The target is the bacterial ribonuclease VapC.

Target sequence: MILLDTSVWINLFKRNTHFMLKEENLPVVVTCPIVIQEVLQGIKDDHTHSKIRTSMTSFPCLDVNIPLERFIQAAALYRLARKKGLTIRSSSDCLIAAIAIHHAVPVMHIDRDFDILSKISALEILKKF

Starting binder: MKKITKEDFRELWREIDRLLKEGKHDEAIAAIEDFAERAEKSGVSKNAVYGQLGIYLYIRYQQYDFSDKEKKIIESLWDYLIEKIKEGKQ

Structure prediction before any mutation:
Amino acid sequence: MILLDTSVWINLFKRNTHFMLKEENLPVVVTCPIVIQEVLQGIKDDHTHSKIRTSMTSFPCLDVNIPLERFIQAAALYRLARKKGLTIRSSSDCLIAAIAIHHAVPVMHIDRDFDILSKISALEILKKF
Amino acid sequence: MKKITKEDFRELWREIDRLLKEGKHDEAIAAIEDFAERAEKSGVSKNAVYGQLGIYLYIRYQQYDFSDKEKKIIESLWDYLIEKIKEGKQ
Repeated sequence: MILLDTSVWINLFKRNTHFMLKEENLPVVVTCPIVIQEVLQGIKDDHTHSKIRTSMTSFPCLDVNIPLERFIQAAALYRLARKKGLTIRSSSDCLIAAIAIHHAVPVMHIDRDFDILSKISALEILKKF
Repeated sequence: MKKITKEDFRELWREIDRLLKEGKHDEAIAAIEDFAERAEKSGVSKNAVYGQLGIYLYIRYQQYDFSDKEKKIIESLWDYLIEKIKEGKQ
């Protein structure tokens, strides 16, 4: 299973040959609530938004009901990065990382926050399939 | 019970692409439903199949140059999948 970060989803929806997901790998893709929120926020066309929402919510979703413990773990990741002099730009990336760590699922991403988080935690990251 | 593999999905993707290029909308639906039945028997939700195929069709719609006729068929098939997912949630 592979958790696609929001940035990867956005690239899949555009003409971008540098981050192409091979179609054969869609069956191993999972989501989480934060990634779904961020992807849907970026879709301006109401018709496309409704269809993507229905399709993406049919994928397996990690922590469909996010427990308080995940938020606490996300805060711990943020604090650890700060203690090491590393700046996390997005607190939501800490929550995504906490979810991925808890479920032992790698994150595919193009965001520096996940590179930082992988250096200070058990987070596994993927650059390609 | 035979497990549905990535290769089984790849074969479906190829068959759907061929049928859509030939304008065979109803045959594409039949192939999807046959696959969804097999997937359900192997423990894979039909809605997961419909959702994954919906994303696949959208990606192809965005990344490839299709004629207006082909785009309409893709959109109609995507609408069908959305309806099936909503029915499964009732």

All structures and binding effects described here are model predictions, and experiments might show something different.

The first variant, Y58R+D79N, changed binder Tyr58 in helix 3, which packed against the target's Phe13, Thr48 and Ile52, and binder Asp79 in helix 4, which formed a salt bridge with target Lys51. It was predicted to bind worse than its parent, the starting design. Arg58 retained only the contact with Phe13, and Asn79 offered Lys51 a neutral hydrogen bond. Either replacing a ring on a largely nonpolar patch or giving up a charge pair could have been responsible.

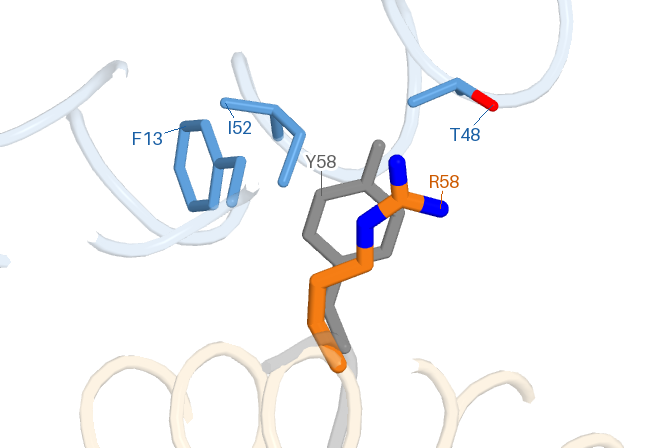
Y58R beside target Phe13, Thr48 and Ile52, with the old side chain in gray, the new one in orange and target residues in blue. Here and below, any dashes link polar atoms that lie close in one sampled model; a bond that most other predictions lack is treated as absent in the text.

Q52M+I55V+R60E+W78E altered three positions in helix 3 and one in helix 4. Binder Gln52 had touched target Phe59, Ile55 had packed on target Ser55 and Phe59, Arg60 had grazed target Glu23, and Trp78 had rested on target Lys51 and Ile52. The predicted effect on binding was strongly unfavorable. No reliable bound arrangement emerged, so new contacts could not be read. Trading a large aromatic for a charge beside Ile52 was one plausible cause among several.

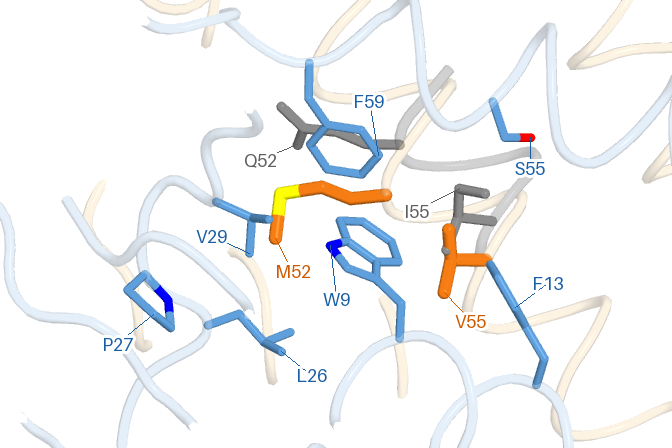
I55V and Q52M, shown with target residues including Phe13, Leu26, Ser55 and Phe59.

R10K replaced an arginine in binder helix 1 that packed on target Glu24 and formed a salt bridge with it. Carrying this substitution, the binder was expected to attach more firmly, and it became the parent. Lys10 preserved the positive charge and both interactions, so the contacts did not explain the gain.

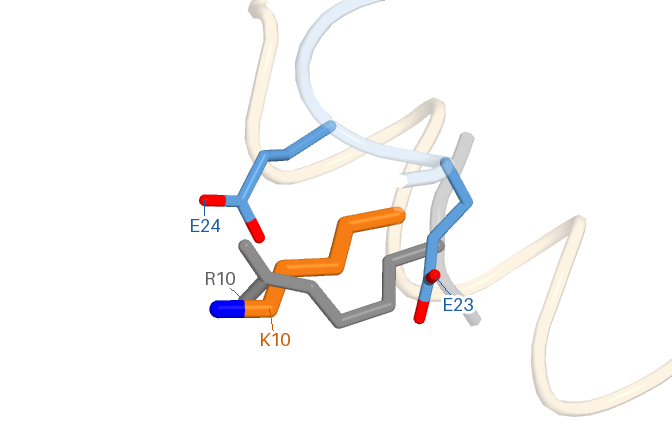
R10K beside target Glu23 and Glu24.

Q52M was next tested alone, at the helix 3 glutamine that lay against target Phe59. The model indicated impaired binding. Met52 reached target Leu26 and Pro27 as well as Phe59, but other interactions disappeared: binder Lys6 and Trp78 lost their hydrogen bonds to target Asn25 and Ser55, and Lys10 stopped packing on target Glu24. In this parent, the local gain may have come at the expense of fit elsewhere.

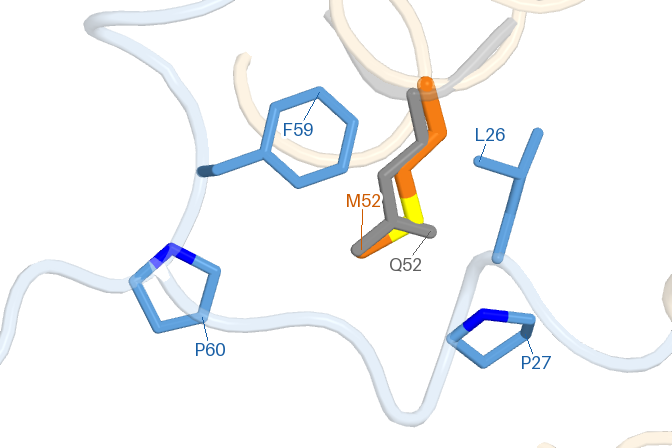
Q52M with target Leu26, Pro27, Phe59 and Pro60.

I85L swapped an isoleucine in binder helix 4, packed on target Thr54, for its isomer. Against the parent, predicted binding was worse. Leu85 still touched Thr54, while the salt bridge from binder Asp65 to target Arg15 was lost. Moving the branch point of the side chain may have shifted how the binder sat, though the local contacts showed no clear cause.

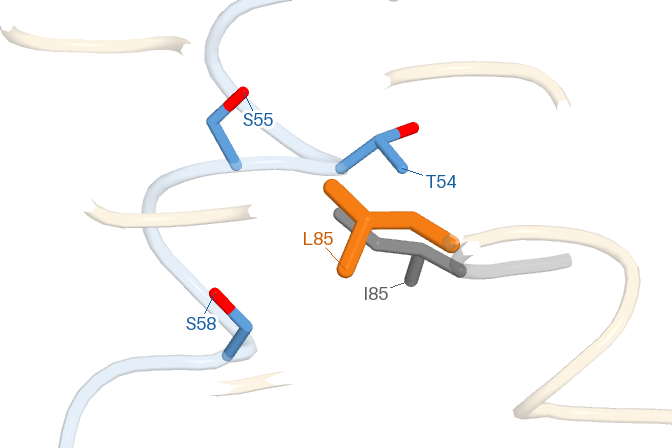
I85L near target Thr54, Ser55 and Ser58.

I59V+I85L combined that same substitution beside target Thr54 with a shortening of binder Ile59, which packed from helix 3 on target Leu12, Phe13 and Leu21. The computed effect on binding was highly unfavorable. Leu85 kept its contact, but Val59 no longer reached Leu21, and binder Lys6 and Lys10 lost their interactions with target Asn25 and Glu24. Since I85L alone had cost less, valine probably added to the damage by underfilling a hydrophobic patch.

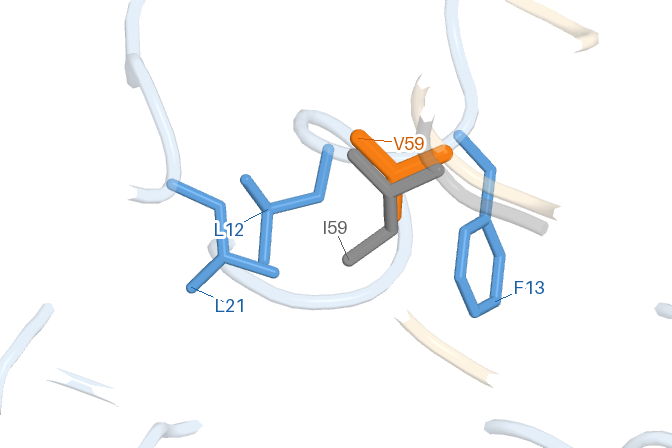
I59V with target Leu12, Phe13 and Leu21.

K3P changed a lysine in the binder's N-terminal loop that had no consistent contact with the target. This variant was expected to attach about as firmly as the parent, which was retained. Pro3 also stayed clear of the target, and its more rigid backbone was apparently tolerated there.

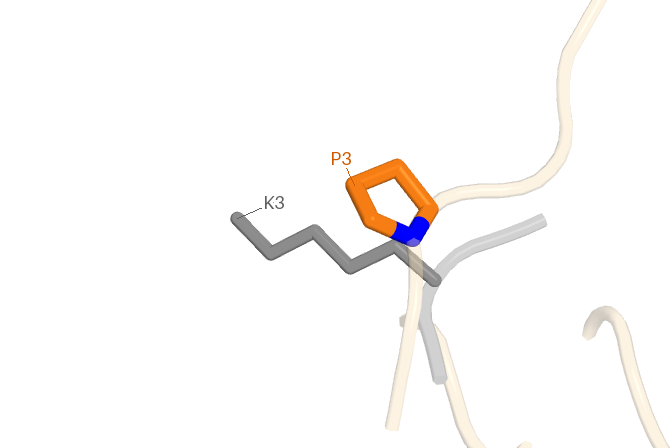
K3P, with no target residue near enough to be drawn.

In I55V+D65E+E75L+D79N, the outgoing binder residues were Ile55, packed on target Ser55, Met56 and Phe59; the loop residue Asp65, paired with target Arg15; Glu75, which skimmed target Lys51 from helix 4; and Asp79, paired with that same lysine. The model pointed to severely impaired binding. Glu65 kept its salt bridge and Leu75 remained marginal, but Val55 touched target Trp9 and Phe59 while leaving Ser55 and Met56. Asn79 again made only a hydrogen bond, and binder Lys10 lost its bridge to target Glu24. Reduced packing and weaker charge pairing may both have contributed.

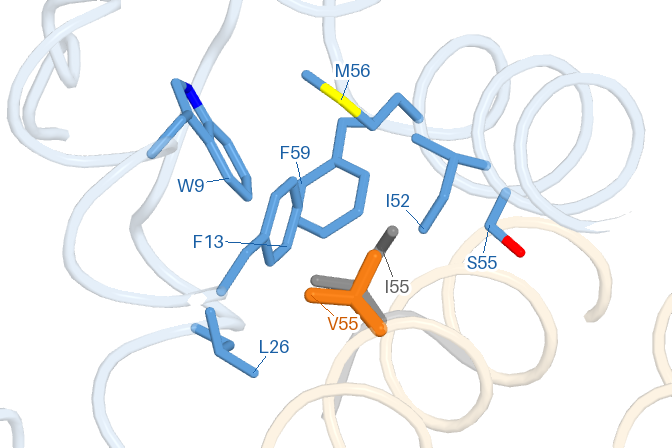
I55V with target residues including Trp9, Ser55, Met56 and Phe59.

K6F+K86Y put aromatic rings in place of binder Lys6 in helix 1, which hydrogen-bonded to target Asn25, and Lys86 in helix 4, which only brushed target Thr54. Relative to the parent, it was predicted to be a worse binder. Phe6 spread across target Glu24, Asn25, Pro27 and Val28, and Tyr86 packed on and hydrogen-bonded to Thr54. However, the salt bridge from binder Lys10 to Glu24 vanished. The extra packing may not have repaid the removal of positive charge near an acidic stretch of the target.

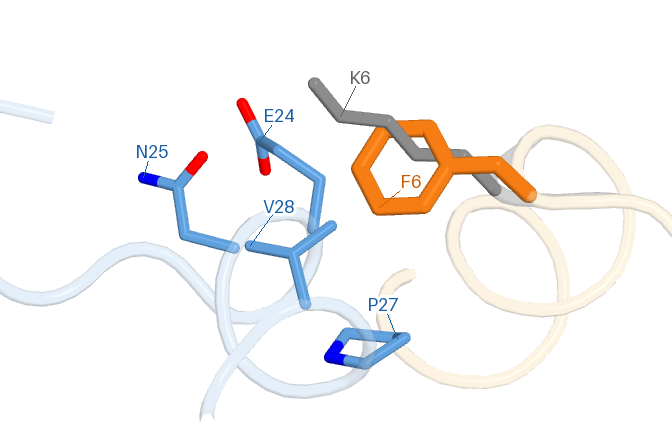
K6F beside target Glu24, Asn25, Pro27 and Val28.

R14Y replaced a helix 1 arginine that made no lasting contact with the target. Its predicted effect on binding was essentially nil, and the parent stayed. Tyr14 merely grazed target Glu23. Binder Lys6 lost its hydrogen bond to target Asn25 and Lys10 its salt bridge to target Glu24, suggesting that neither interaction was indispensable.

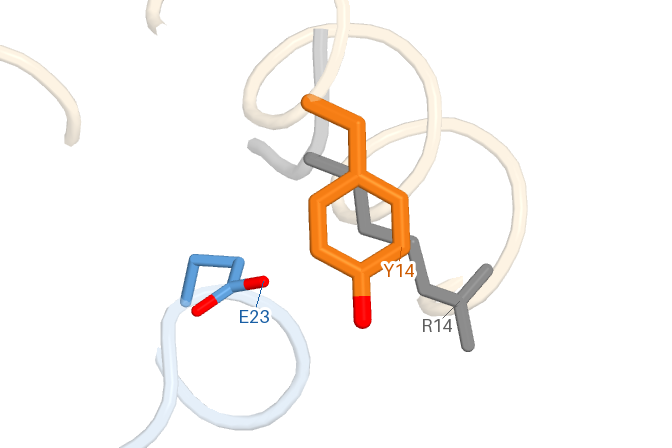
R14Y near target Glu23.

Q52F returned to the binder glutamine that touched target Phe59. With phenylalanine there, the binder was expected to hold less firmly. The ring packed on target Leu26 and Phe59, and binder Asn47 and Ile85 gained contacts with target Ser58. Meanwhile, binder Lys10 let go of target Glu24, and Gln63 lost its hydrogen bond to the backbone of target Leu12. As with methionine, greater hydrophobic contact here seemed to disturb this parent's fit elsewhere.

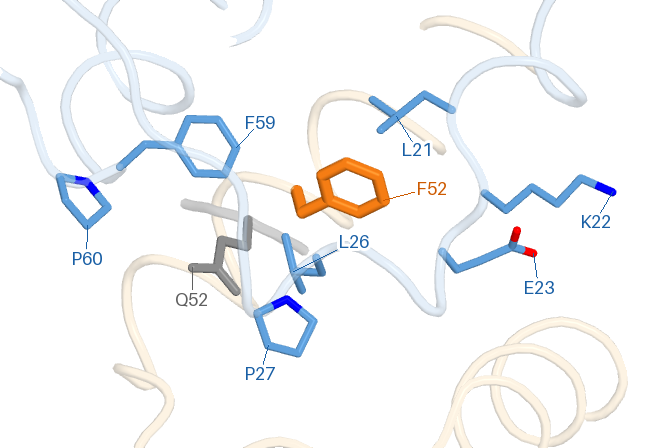
Q52F with target residues including Leu26, Pro27 and Phe59.

G54D+K89R changed binder Gly54 in helix 3, which lay just within reach of target Ser55, and Lys89 in helix 4, which hydrogen-bonded to target Thr57. Modelled binding was greatly impaired, and the binder could not be placed on the target with confidence. Glycine may have left room that a charged side chain could not occupy, making G54D the likelier cause, although neither substitution was tested alone.

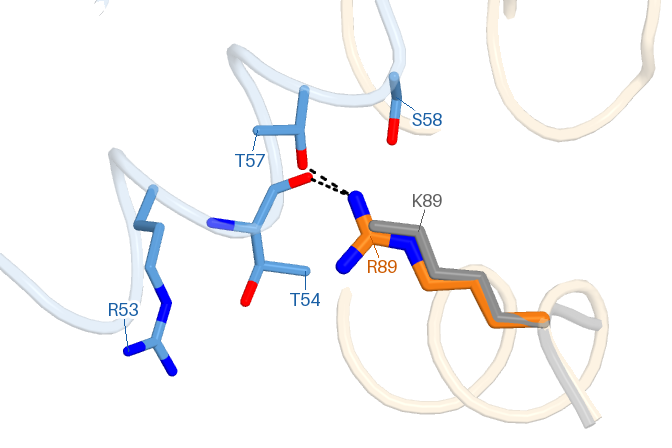
K89R near target Arg53, Thr54, Thr57 and Ser58.

K6R+A48R introduced arginines at binder Lys6, the hydrogen-bond partner of target Asn25, and at Ala48 in helix 3, which scarcely met target Ser58. Predicted binding was better than the parent's, and this variant took its place. Arg6 packed on target Val28, while Arg48 hydrogen-bonded to the backbone of target Pro27 and packed on Pro60. Arginine's long reach probably extended the interface enough to outweigh the loss of binder Lys10's salt bridge to target Glu24 and Lys89's hydrogen bond to target Thr57. The credit belonged to the pair.

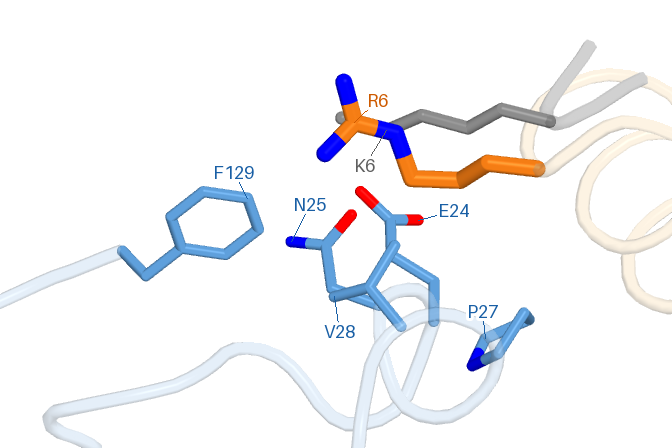
K6R with target residues including Glu24, Asn25, Pro27 and Val28.

W13L+K41E+Q52M+I82V made a substitution in each helix. Binder Trp13 had packed on target Glu24 and Pro27 and hydrogen-bonded to the Glu24 backbone, while Lys41 had no stable target contact. Binder Gln52 had touched target Phe59, and Ile82 had packed on target Lys51 and Thr54. The computed effect on binding was favorable, and all four were carried forward.

Leu13 packed on target Glu23, Glu41 stayed away from the target, and Val82 kept the isoleucine's contacts. Met52 again covered target Leu26, Pro27 and Phe59. Binder Arg6 moved from target Val28 to Asn25, and binder Phe9 and Ile55 gained packing on target Glu24 and Phe13, respectively, although Gln63 lost its bond to target Leu12. Because Q52M alone had been unfavorable in an earlier parent, its value probably depended on its surroundings. Removing the bulky tryptophan may have let the binder settle around it.

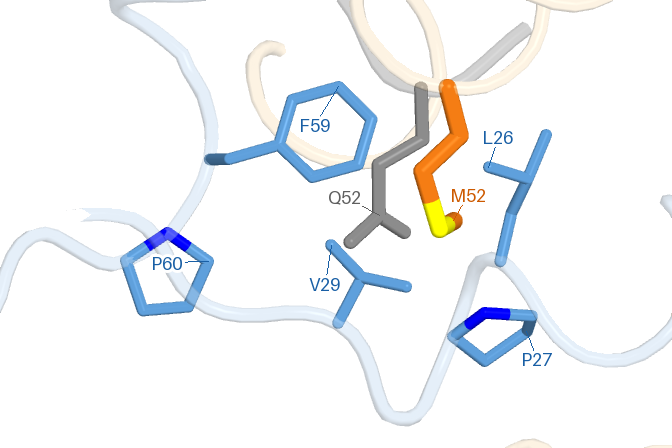
Q52M with target Leu26, Pro27, Val29, Phe59 and Pro60.

F9L+N47L+R48K+M52L centered on the binder residues around target Pro27. Phe9 in helix 1 had packed on target Glu24, Leu26 and Pro27, and Met52 on target Leu26, Pro27 and Phe59. Arg48 had engaged the Pro27 backbone and Pro60, while Asn47 had only skimmed target Ser58. This binder was expected to attach far less firmly. Leu47 and Leu52 kept their predecessors' contacts, but Leu9 touched only Pro27, Lys48 lost the backbone hydrogen bond, and binder Arg6 left target Asn25. The missing ring and guanidinium group were plausible causes.

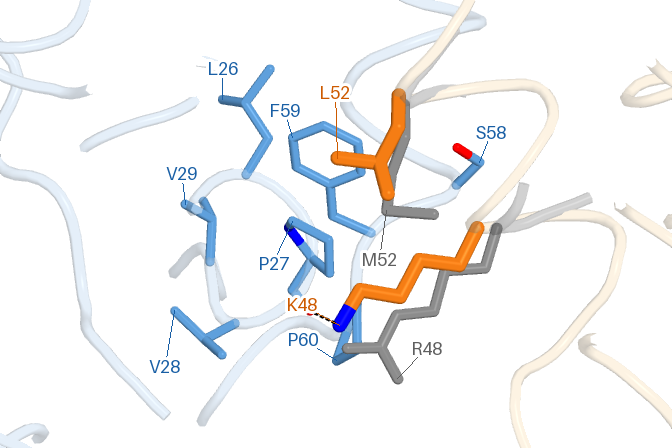
M52L and R48K with target residues including Leu26, Pro27, Phe59 and Pro60.

F9Y+I55M+D79Y+I85F changed binder Phe9, on target Glu24, Leu26 and Pro27, and Ile55, on target Trp9, Phe13, Leu26, Ser55 and Phe59. It also replaced binder Asp79, paired with target Lys51, and Ile85, on target Thr54. The model forecast sharply impaired binding. Tyr9 retained only Pro27, and Met55 exchanged Leu26 for target Ile52 and Met56. Tyr79 traded the salt bridge for contacts with target His47 and Lys51, and Phe85 added target Ser58. Binder Met52 and Trp78 lost their packing on Pro27 and Ile52, respectively, so the new side chains may have displaced an already close fit.

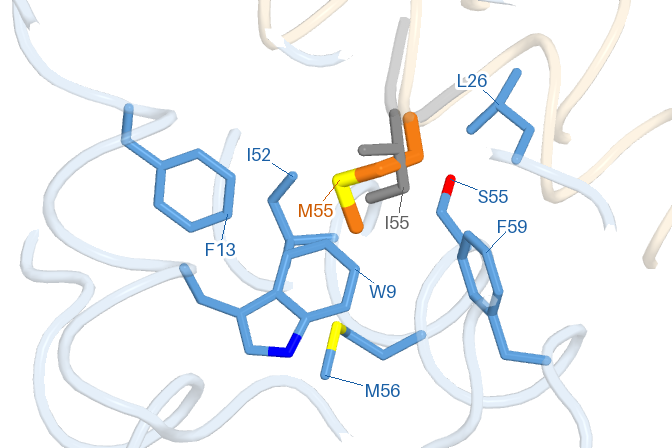
I55M with target residues including Trp9, Phe13, Leu26, Ile52, Met56 and Phe59.

The best design overall was K6R+R10K+W13L+K41E+A48R+Q52M+I82V, which had a confidently modelled interface and was predicted to bind far better than the starting binder.

Final sequence: MKKITREDFKELLREIDRLLKEGKHDEAIAAIEDFAERAEESGVSKNRVYGMLGIYLYIRYQQYDFSDKEKKIIESLWDYLVEKIKEGKQ

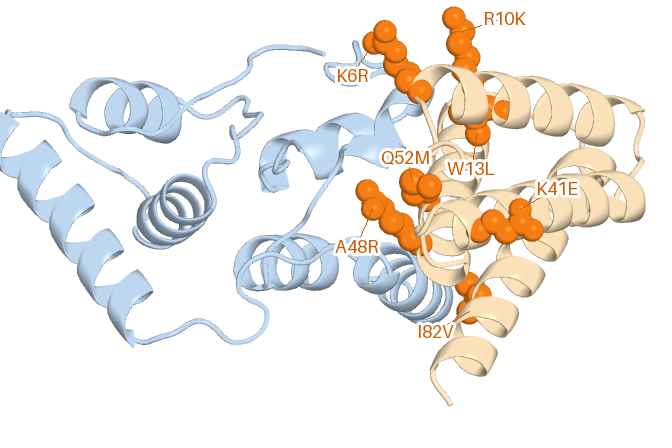
The final complex, with the target in pale blue, the binder in pale orange and side chains that differ from the start as orange spheres.

Overall, the predictions favored a closely fitted hydrophobic center on binder helix 3: Ile55 against target Trp9, Phe13, Leu26 and Phe59, aromatic Tyr58 against target Phe13 and Ile52, and Ile59 against target Leu12. Around target Pro27, they favored the binder's Phe9 ring, the long Arg48, and a flexible Met52 when accompanied by Leu13 and the other substitutions. The basic binder residues Arg6 and Lys10 suited the area around target Glu24. On helix 4, the preferred set was a large aromatic at Trp78 and an acid at Asp79 beside target Lys51, with the beta-branched Val82 and Ile85 on target Thr54.

The predictions disfavored variants that shortened binder Ile55 or Ile59, removed the charge of Asp79, replaced Phe9, or put charges at positions 54, 58 or 78, although all of that evidence came from combined substitutions. Added aromatic bulk brought no predicted gain, and new contacts tended to help only when the hydrophobic center kept its fit.